Target, a GyrI-like domain-containing protein from Bacillaceae (possibly one domain of it): MKIVTLNEKRLVGFRVVCETLEGYQQEIPRALEKLTQHIEDINHVVNSNTIYGIFKVDAVPEEDGYWKCVEVETYDNTPHDMEQIILKQGSYAALDYDGPPQRIQLAYESLHQWSKGNNLERNLNAWTIEKYEKIESSRIECTIYDPIK

Starting design, a 70-residue minibinder: SLEEEIEAARERARELEAKIKNGDASPEVLRELRDVSIELYDLMQEAGYDGFFPGAQVAIYARAYRYRKR

In silico complex, binder last:
Amino acid sequence: MKIVTLNEKRLVGFRVVCETLEGYQQEIPRALEKLTQHIEDINHVVNSNTIYGIFKVDAVPEEDGYWKCVEVETYDNTPHDMEQIILKQGSYAALDYDGPPQRIQLAYESLHQWSKGNNLERNLNAWTIEKYEKIESSRIECTIYDPIK
Amino acid sequence: SLEEEIEAARERARELEAKIKNGDASPEVLRELRDVSIELYDLMQEAGYDGFFPGAQVAIYARAYRYRKR
């Protein structure tokens, strides 16, 4: 686990907002499938093998939900049904996770405990970032970026 | 059966979500929701559902945090 600074990122993708866990379980995989099916329609993708999941803990209603996105170098004719999100430059507590998808919650717990032990203050009004290099039903490779002040 | 276990886990998750929506977002309720969420995912994978939805857990926890804050 370590502290990193990330530069500004431009993301393009789909917002998912559900009232229930069951809803998110159905809709997040659909959003990922839709994103991958239409990724060639997105100009200037930085790395088509890297998928981002983002969410904000202390969100206003317009920020509620979970986004599945790719990073672009610049915005150029973004498909009309996709959303653009800018992640401002910021500092993060970072953890590399390689394991079963459902155990990512325990990785978050470890990262939060590590941050507390290092006197880091979480920035709950900034975007939490999941950077995926591998997405399989039984295994993910993901860096978790938990924003700090 | 596996299908019965899945439905039971979903029903328990709905009960916990209803408590949160009604303002009962105590640490105990949130911990139980975490545990049910992991169990449900494990059961669904055993049943052969091919999906990726760990974001579902974090989105629900983010919402529960906001209910607790109120």

The target site has a hydrophobic and aromatic surface, including L21, Y24, I28, F55, Y66 and Y132. Around it lie acidic E22, D58, D64 and E109, basic K68 and R103, and several loops. The binder meets it with three helices and the loop preceding helix 3. All structures and binding effects here are computed, and none was measured.

We begin with R66E, in helix 3. The arginine hydrogen-bonds to the backbone of target K56 and V57, rests against target A59 and forms a salt bridge with target D64. Predicted affinity is lower than for the starting design, which remains the current lead. The pose shifts, and the glutamate lies against target V57 and pairs with target R122. A negative charge probably suits the acidic loop around D64 poorly.

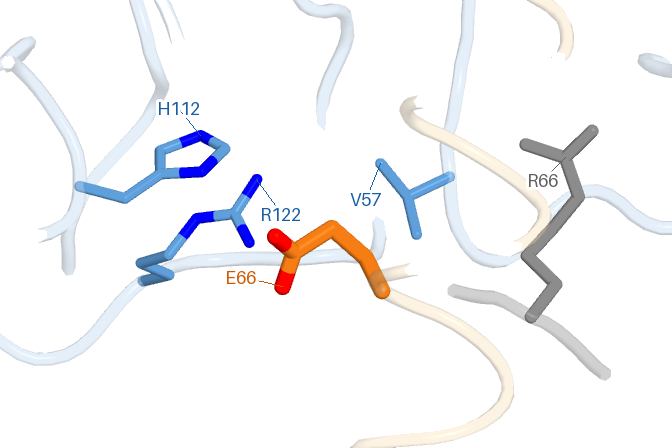
R66E near target V57, H112 and R122, with the old binder laid onto the new pose; the old side chain is gray, the new one orange and the target's residues blue. These views use one predicted model apiece and draw its polar contacts as dashes; some don't hold up in repeat predictions, and the text doesn't count them.

Consider E17D/Y41D/F52M. Binder E17 touches target T20 and L21, Y41 touches target P101 and Q102, and F52 lies among target P101, Y132, I135 and I140. This variant is predicted to bind more weakly. Binder D17 keeps a backbone hydrogen bond to target L21 but stops packing there, D41 trades target P101 for a hydrogen bond to Q25, and M52 reaches only target P101 and S137. Reduced packing may be responsible, though no swap is isolated.

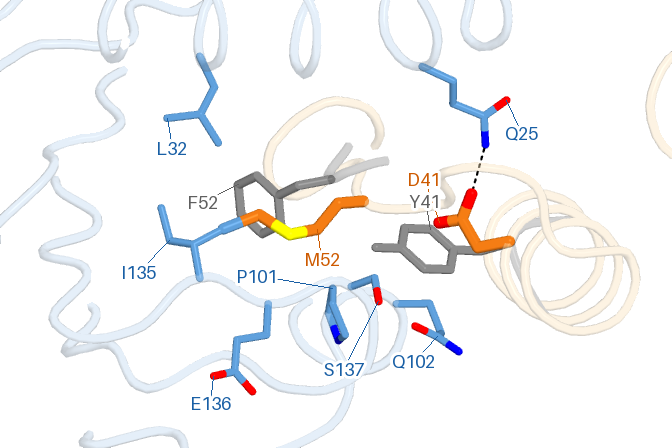
F52M and Y41D with target Q25, P101, Q102 and S137.

In Q45H/P54N/Q57N/R66L, binder Q45 starts out hydrogen-bonded to the backbone of target S137, P54 and Q57 only graze the target, and R66 holds the loop around target D64. Predicted affinity falls. No reliable pose emerges, so there are no new contacts to explain why.

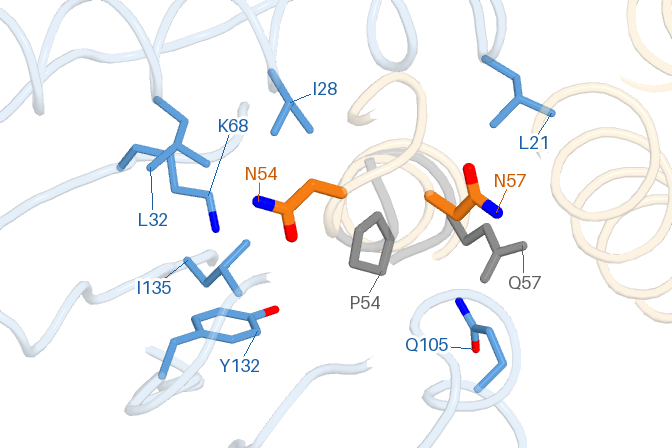
P54N and Q57N, laid onto the earlier design's pose, near target I28, Q105 and Y132.

F52P/P54A/A59M/R63K alters the binder's loop and helix 3. Binder F52 has its hydrophobic neighbors, P54 brushes target I104 and Y132, A59 has no lasting contact, and R63 bonds to target C18 and E19. The swaps are predicted to stabilize the complex, and this becomes the current lead. Binder M59 now reaches target Y24, F55, G65 and Y66, and A54 sits against target Y132, while P52 retains only target I135 and K63 only a bond to the target E19 backbone. A flexible methionine fitting among aromatic rings is a plausible gain, but the four swaps share the credit.

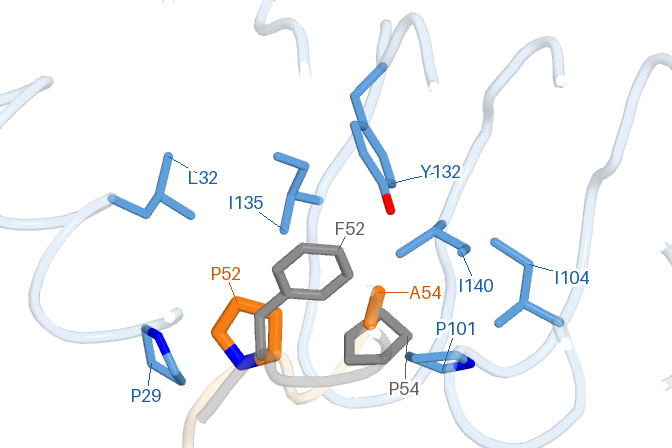
F52P and P54A with target P101, Y132, I135 and I140.

Next is L40I/Q57R/K69F. Binder L40 hardly meets target Q25, Q57 now packs and hydrogen-bonds at target Q102, and K69 pairs with target D58. Binding is predicted to be weaker than in the current lead. Binder R57 moves to target Q105, while I40 and F69 make only glancing contact. Giving up two polar interactions for so little may explain it.

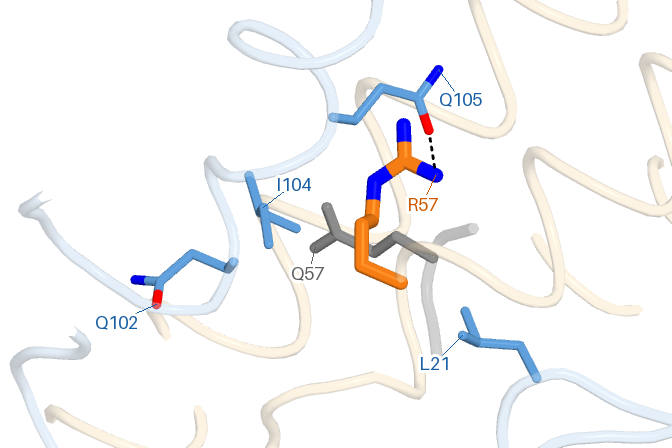
Q57R with target Q102, I104 and Q105.

A54S/G55V/A62F enlarges three small residues in helix 3. Binder A54 touches target Y132, G55 is just within reach of target I28, Y66, E130 and Y132, and A62 skims target K56 and V57. Predicted affinity is much lower. Binder S54 moves to target P101, V55 meets target I28 and P29, and F62 meets target F55 and V57. Added contact need not mean better fit: the start of this helix may have little spare room.

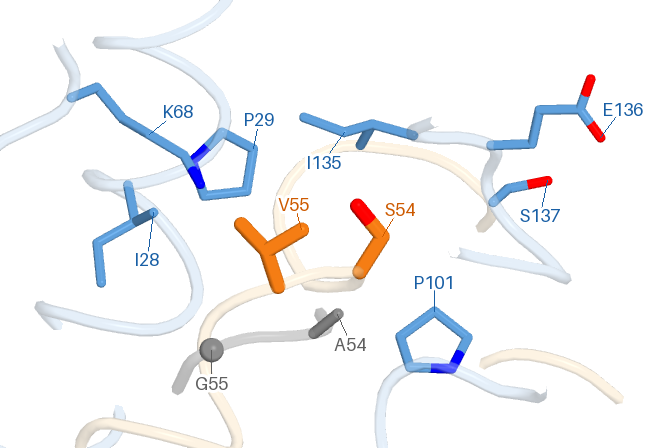
A54S and G55V near target I28, P29 and P101, with the old binder laid onto the new pose.

Now take F53D/I60L/A62R. Binder F53 rests on target Q25, I60 rests on target L21, and A62 makes little contact. The variant is predicted to bind much more tightly and becomes the current lead. Binder D53 forms a salt bridge with target K68, touches target I28 and P29, and hydrogen-bonds through its backbone to target Q25. Binder R62 lies along target F55, K56 and V57 and pairs with target D64, while L60 stays on target L21. Two newly matched charges are the likeliest explanation, although neither is tested alone.

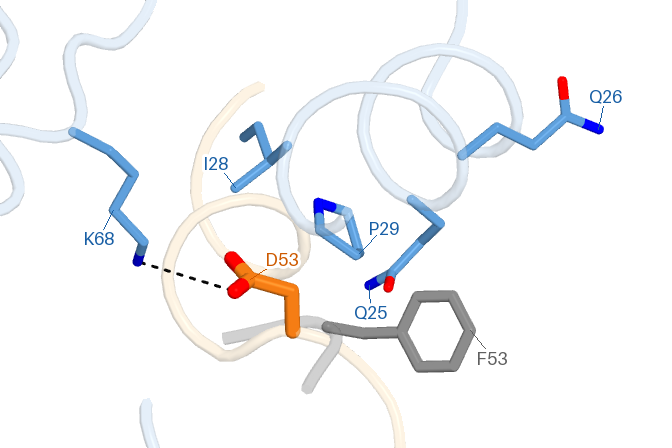
F53D with target Q25, I28, P29 and K68.

Y61I replaces a helix 3 tyrosine that lies against target Q105. The swap is predicted to destabilize the complex. The isoleucine contacts target Y108 instead. A broad ring probably covers this face of the target helix better than a short, branched side chain.

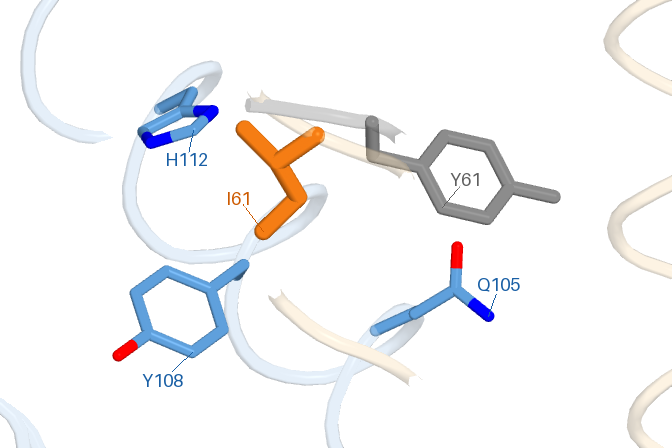
Y61I with target Q105, Y108 and H112.

K63I, in the same helix, replaces a lysine that by now has no persistent target contact. Predicted affinity is higher, and this variant takes over as the current lead. The isoleucine packs against target T20 and L21, and binder Y61 also gains target Y108 and H112. The benefit likely comes from covering nonpolar surface where the lysine's charge had no steady partner.

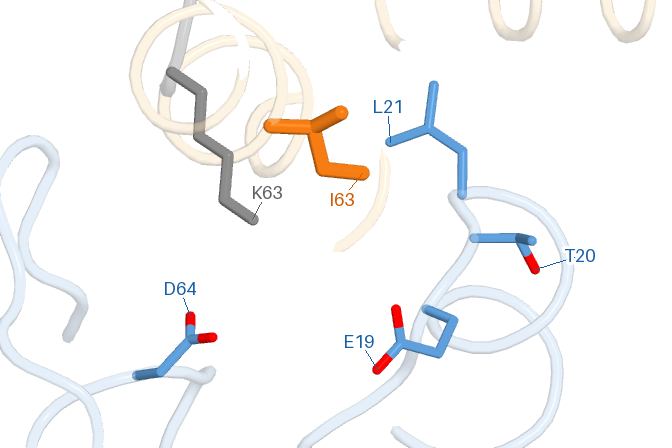
K63I with target E19, T20, L21 and D64.

In E17D/K21R/Q57P, binder E17 begins against target T20 and L21, K21 bonds to the backbone of target E19, and Q57 bonds to target Q25 while touching Q102. The variant is predicted to bind far more weakly. Binder D17 again stops packing against target L21, R21 merely touches target T20, and P57 meets target I104 and Q105. Proline cannot make the glutamine's hydrogen bond and may distort helix 3; binder L60 also loses target L21.

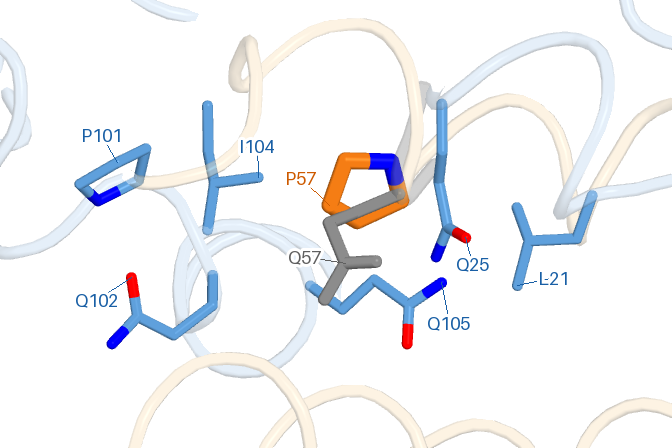
Q57P with target Q25, Q102, I104 and Q105.

E17Y/R34E/P52W/R66A spans all three helices. Besides the E17 contacts, it involves binder R34, which lies on target Q105 and L106 and pairs with E109; P52, now on target P101 and Q102; and R66, now marginal. Predicted affinity drops sharply. The pose shifts, binder Y17 keeps packing but loses the hydrogen bond to target L21, W52 moves to target Q25, and A66 contributes little contact. Binder E34 sits near target E109, so repulsion in place of a salt bridge is a likely contributor.

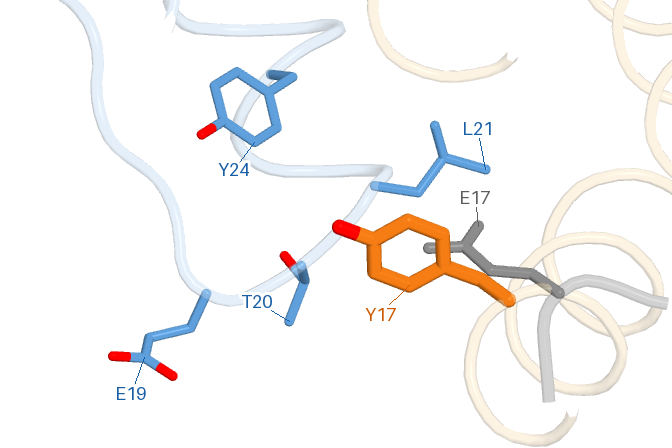
E17Y with target E19, T20, L21 and Y24.

R10N/K21S/A54V/L60S changes four interface residues. Binder R10 pairs with target E22, K21 bonds to target E19, A54 nestles among target P101, I104 and Y132, and L60 covers target L21. These swaps are predicted to destabilize the complex greatly. No pose can be trusted, so crowding at position 54 and lost contacts elsewhere remain conjectures.

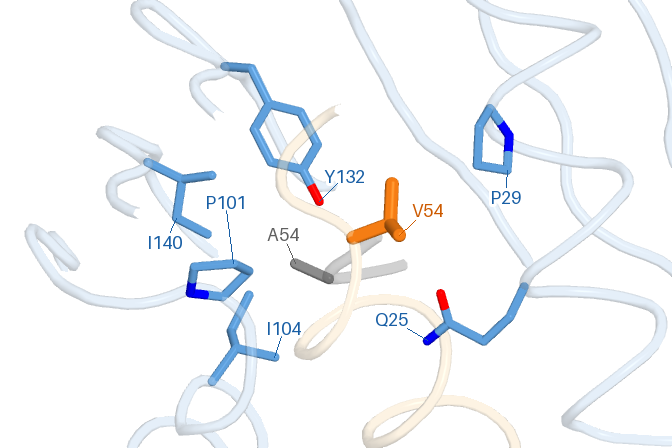
A54V, laid onto the earlier design's pose, near target P101, I104 and Y132.

With D53N/A56V/L60T, the residues at stake are binder D53, paired with target K68; A56, against target Y24 and Q25; and L60, on target L21. Much weaker binding is predicted. The binder shifts, and all three new side chains scarcely reach the target. Asparagine cannot form the salt bridge, valine may crowd the alanine's space, and threonine offers less nonpolar surface, so any of them could contribute.

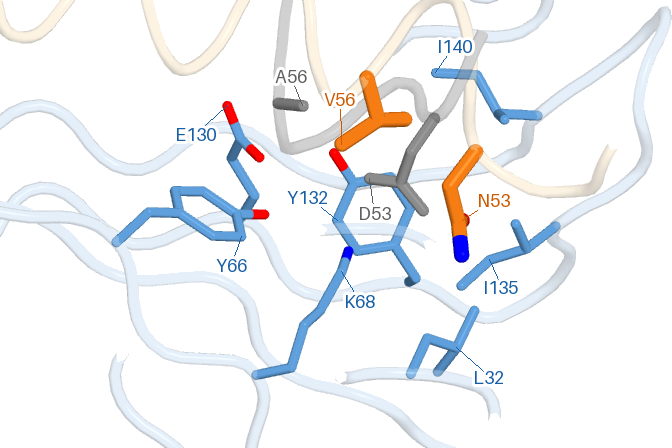
A56V and D53N near target Y66, K68 and Y132, with the old binder laid onto the new pose.

Y65H concerns a helix 3 tyrosine that lies over target V57, D58 and L124 and hydrogen-bonds to D58. Predicted affinity is lower. Histidine keeps the packing with target V57 and D58 but loses L124 and the hydrogen bond, suggesting that tyrosine's longer reach and hydroxyl are useful here.

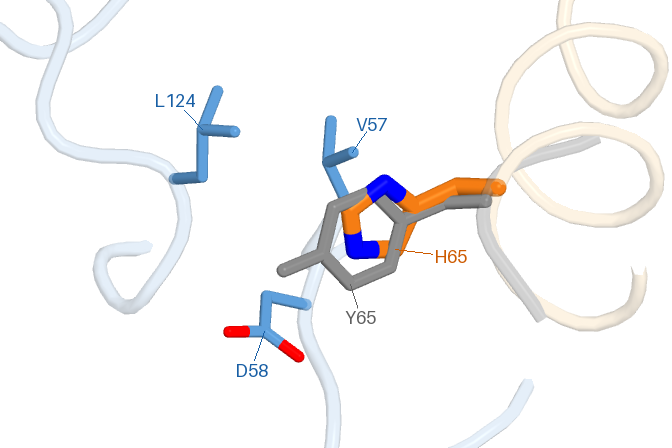
Y65H with target V57, D58 and L124.

E17Q/D42E/Y61F/Y65G revisits binder E17 and Y65, along with D42, which bonds to target Q102 and R103, and Y61, which spans target Q105, Y108 and H112. The complex is predicted to be far less stable. Binder E42 keeps both bonds, but Q17 stops packing against target L21, F61 loses target H112, and G65 has no lasting contact. Removing the ring at 65 probably matters, as the histidine swap suggests, and glycine also tends to loosen helices.

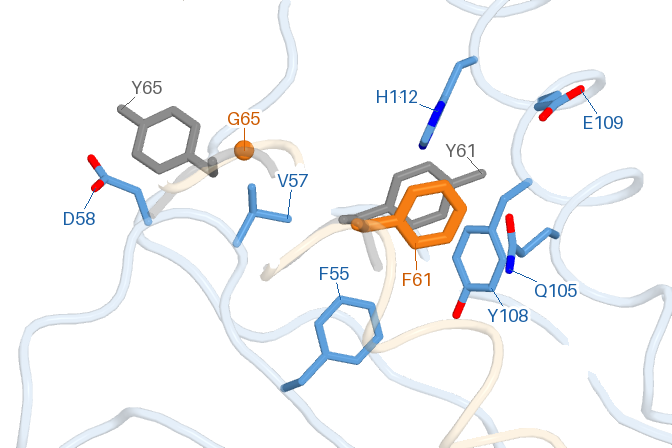
Y61F and Y65G with target V57, D58, Q105, Y108 and H112.

Consider R10H/R14E/P52D/I63N. Both binder arginines pair with target E22, P52 touches target P101 and Q102, and I63 covers target T20 and L21. Predicted affinity is far below the current lead's. Binder H10 only touches target E22, E14 brings a like charge near it, D52 moves to target I135, and N63 disengages. Charge repulsion and the lost nonpolar contact probably both play a part.

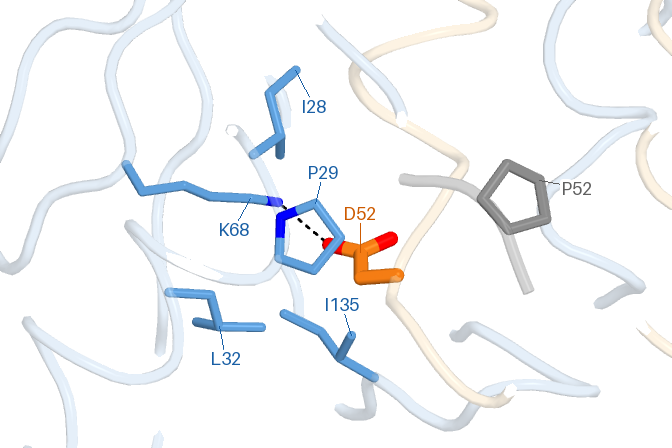
P52D near target P29, K68 and I135, with the old binder laid onto the new pose.

The best design overall carries F52P/F53D/P54A/A59M/I60L/A62R/R63I. It is predicted to bind much more tightly than the start, with a confidently modelled interface.

Final design: SLEEEIEAARERARELEAKIKNGDASPEVLRELRDVSIELYDLMQEAGYDGPDAGAQVMLYRIAYRYRKR

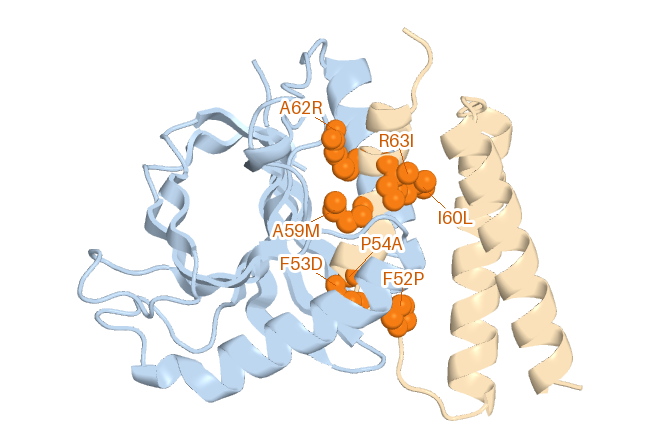
The whole final complex, with the target pale blue, the binder pale orange and side chains that differ from the start as orange spheres.

The predictions favor a binder whose helix 3 carries the nonpolar core: methionine at 59 among target Y24, F55 and Y66, leucine at 60 and isoleucine at 63 over target L21, and tyrosines at 61 and 65 against target Y108 and V57. Binder positions 54 to 56 appear to need small side chains. Around this core, the predictions favor complementary charges: binder D53 for target K68, R62 for target D64, R10 and R14 for target E22, R34 for target E109, and D42 for target R103, with binder E17 and Q57 supplying hydrogen bonds.

Single swaps support the choices at 61, 63 and 65 directly; most other preferences are inferred from combined swaps. The predictions argue against acidic residues facing the target's acidic patches, bulk or proline early in helix 3, smaller replacements for the two tyrosines, and polar side chains at 60 and 63.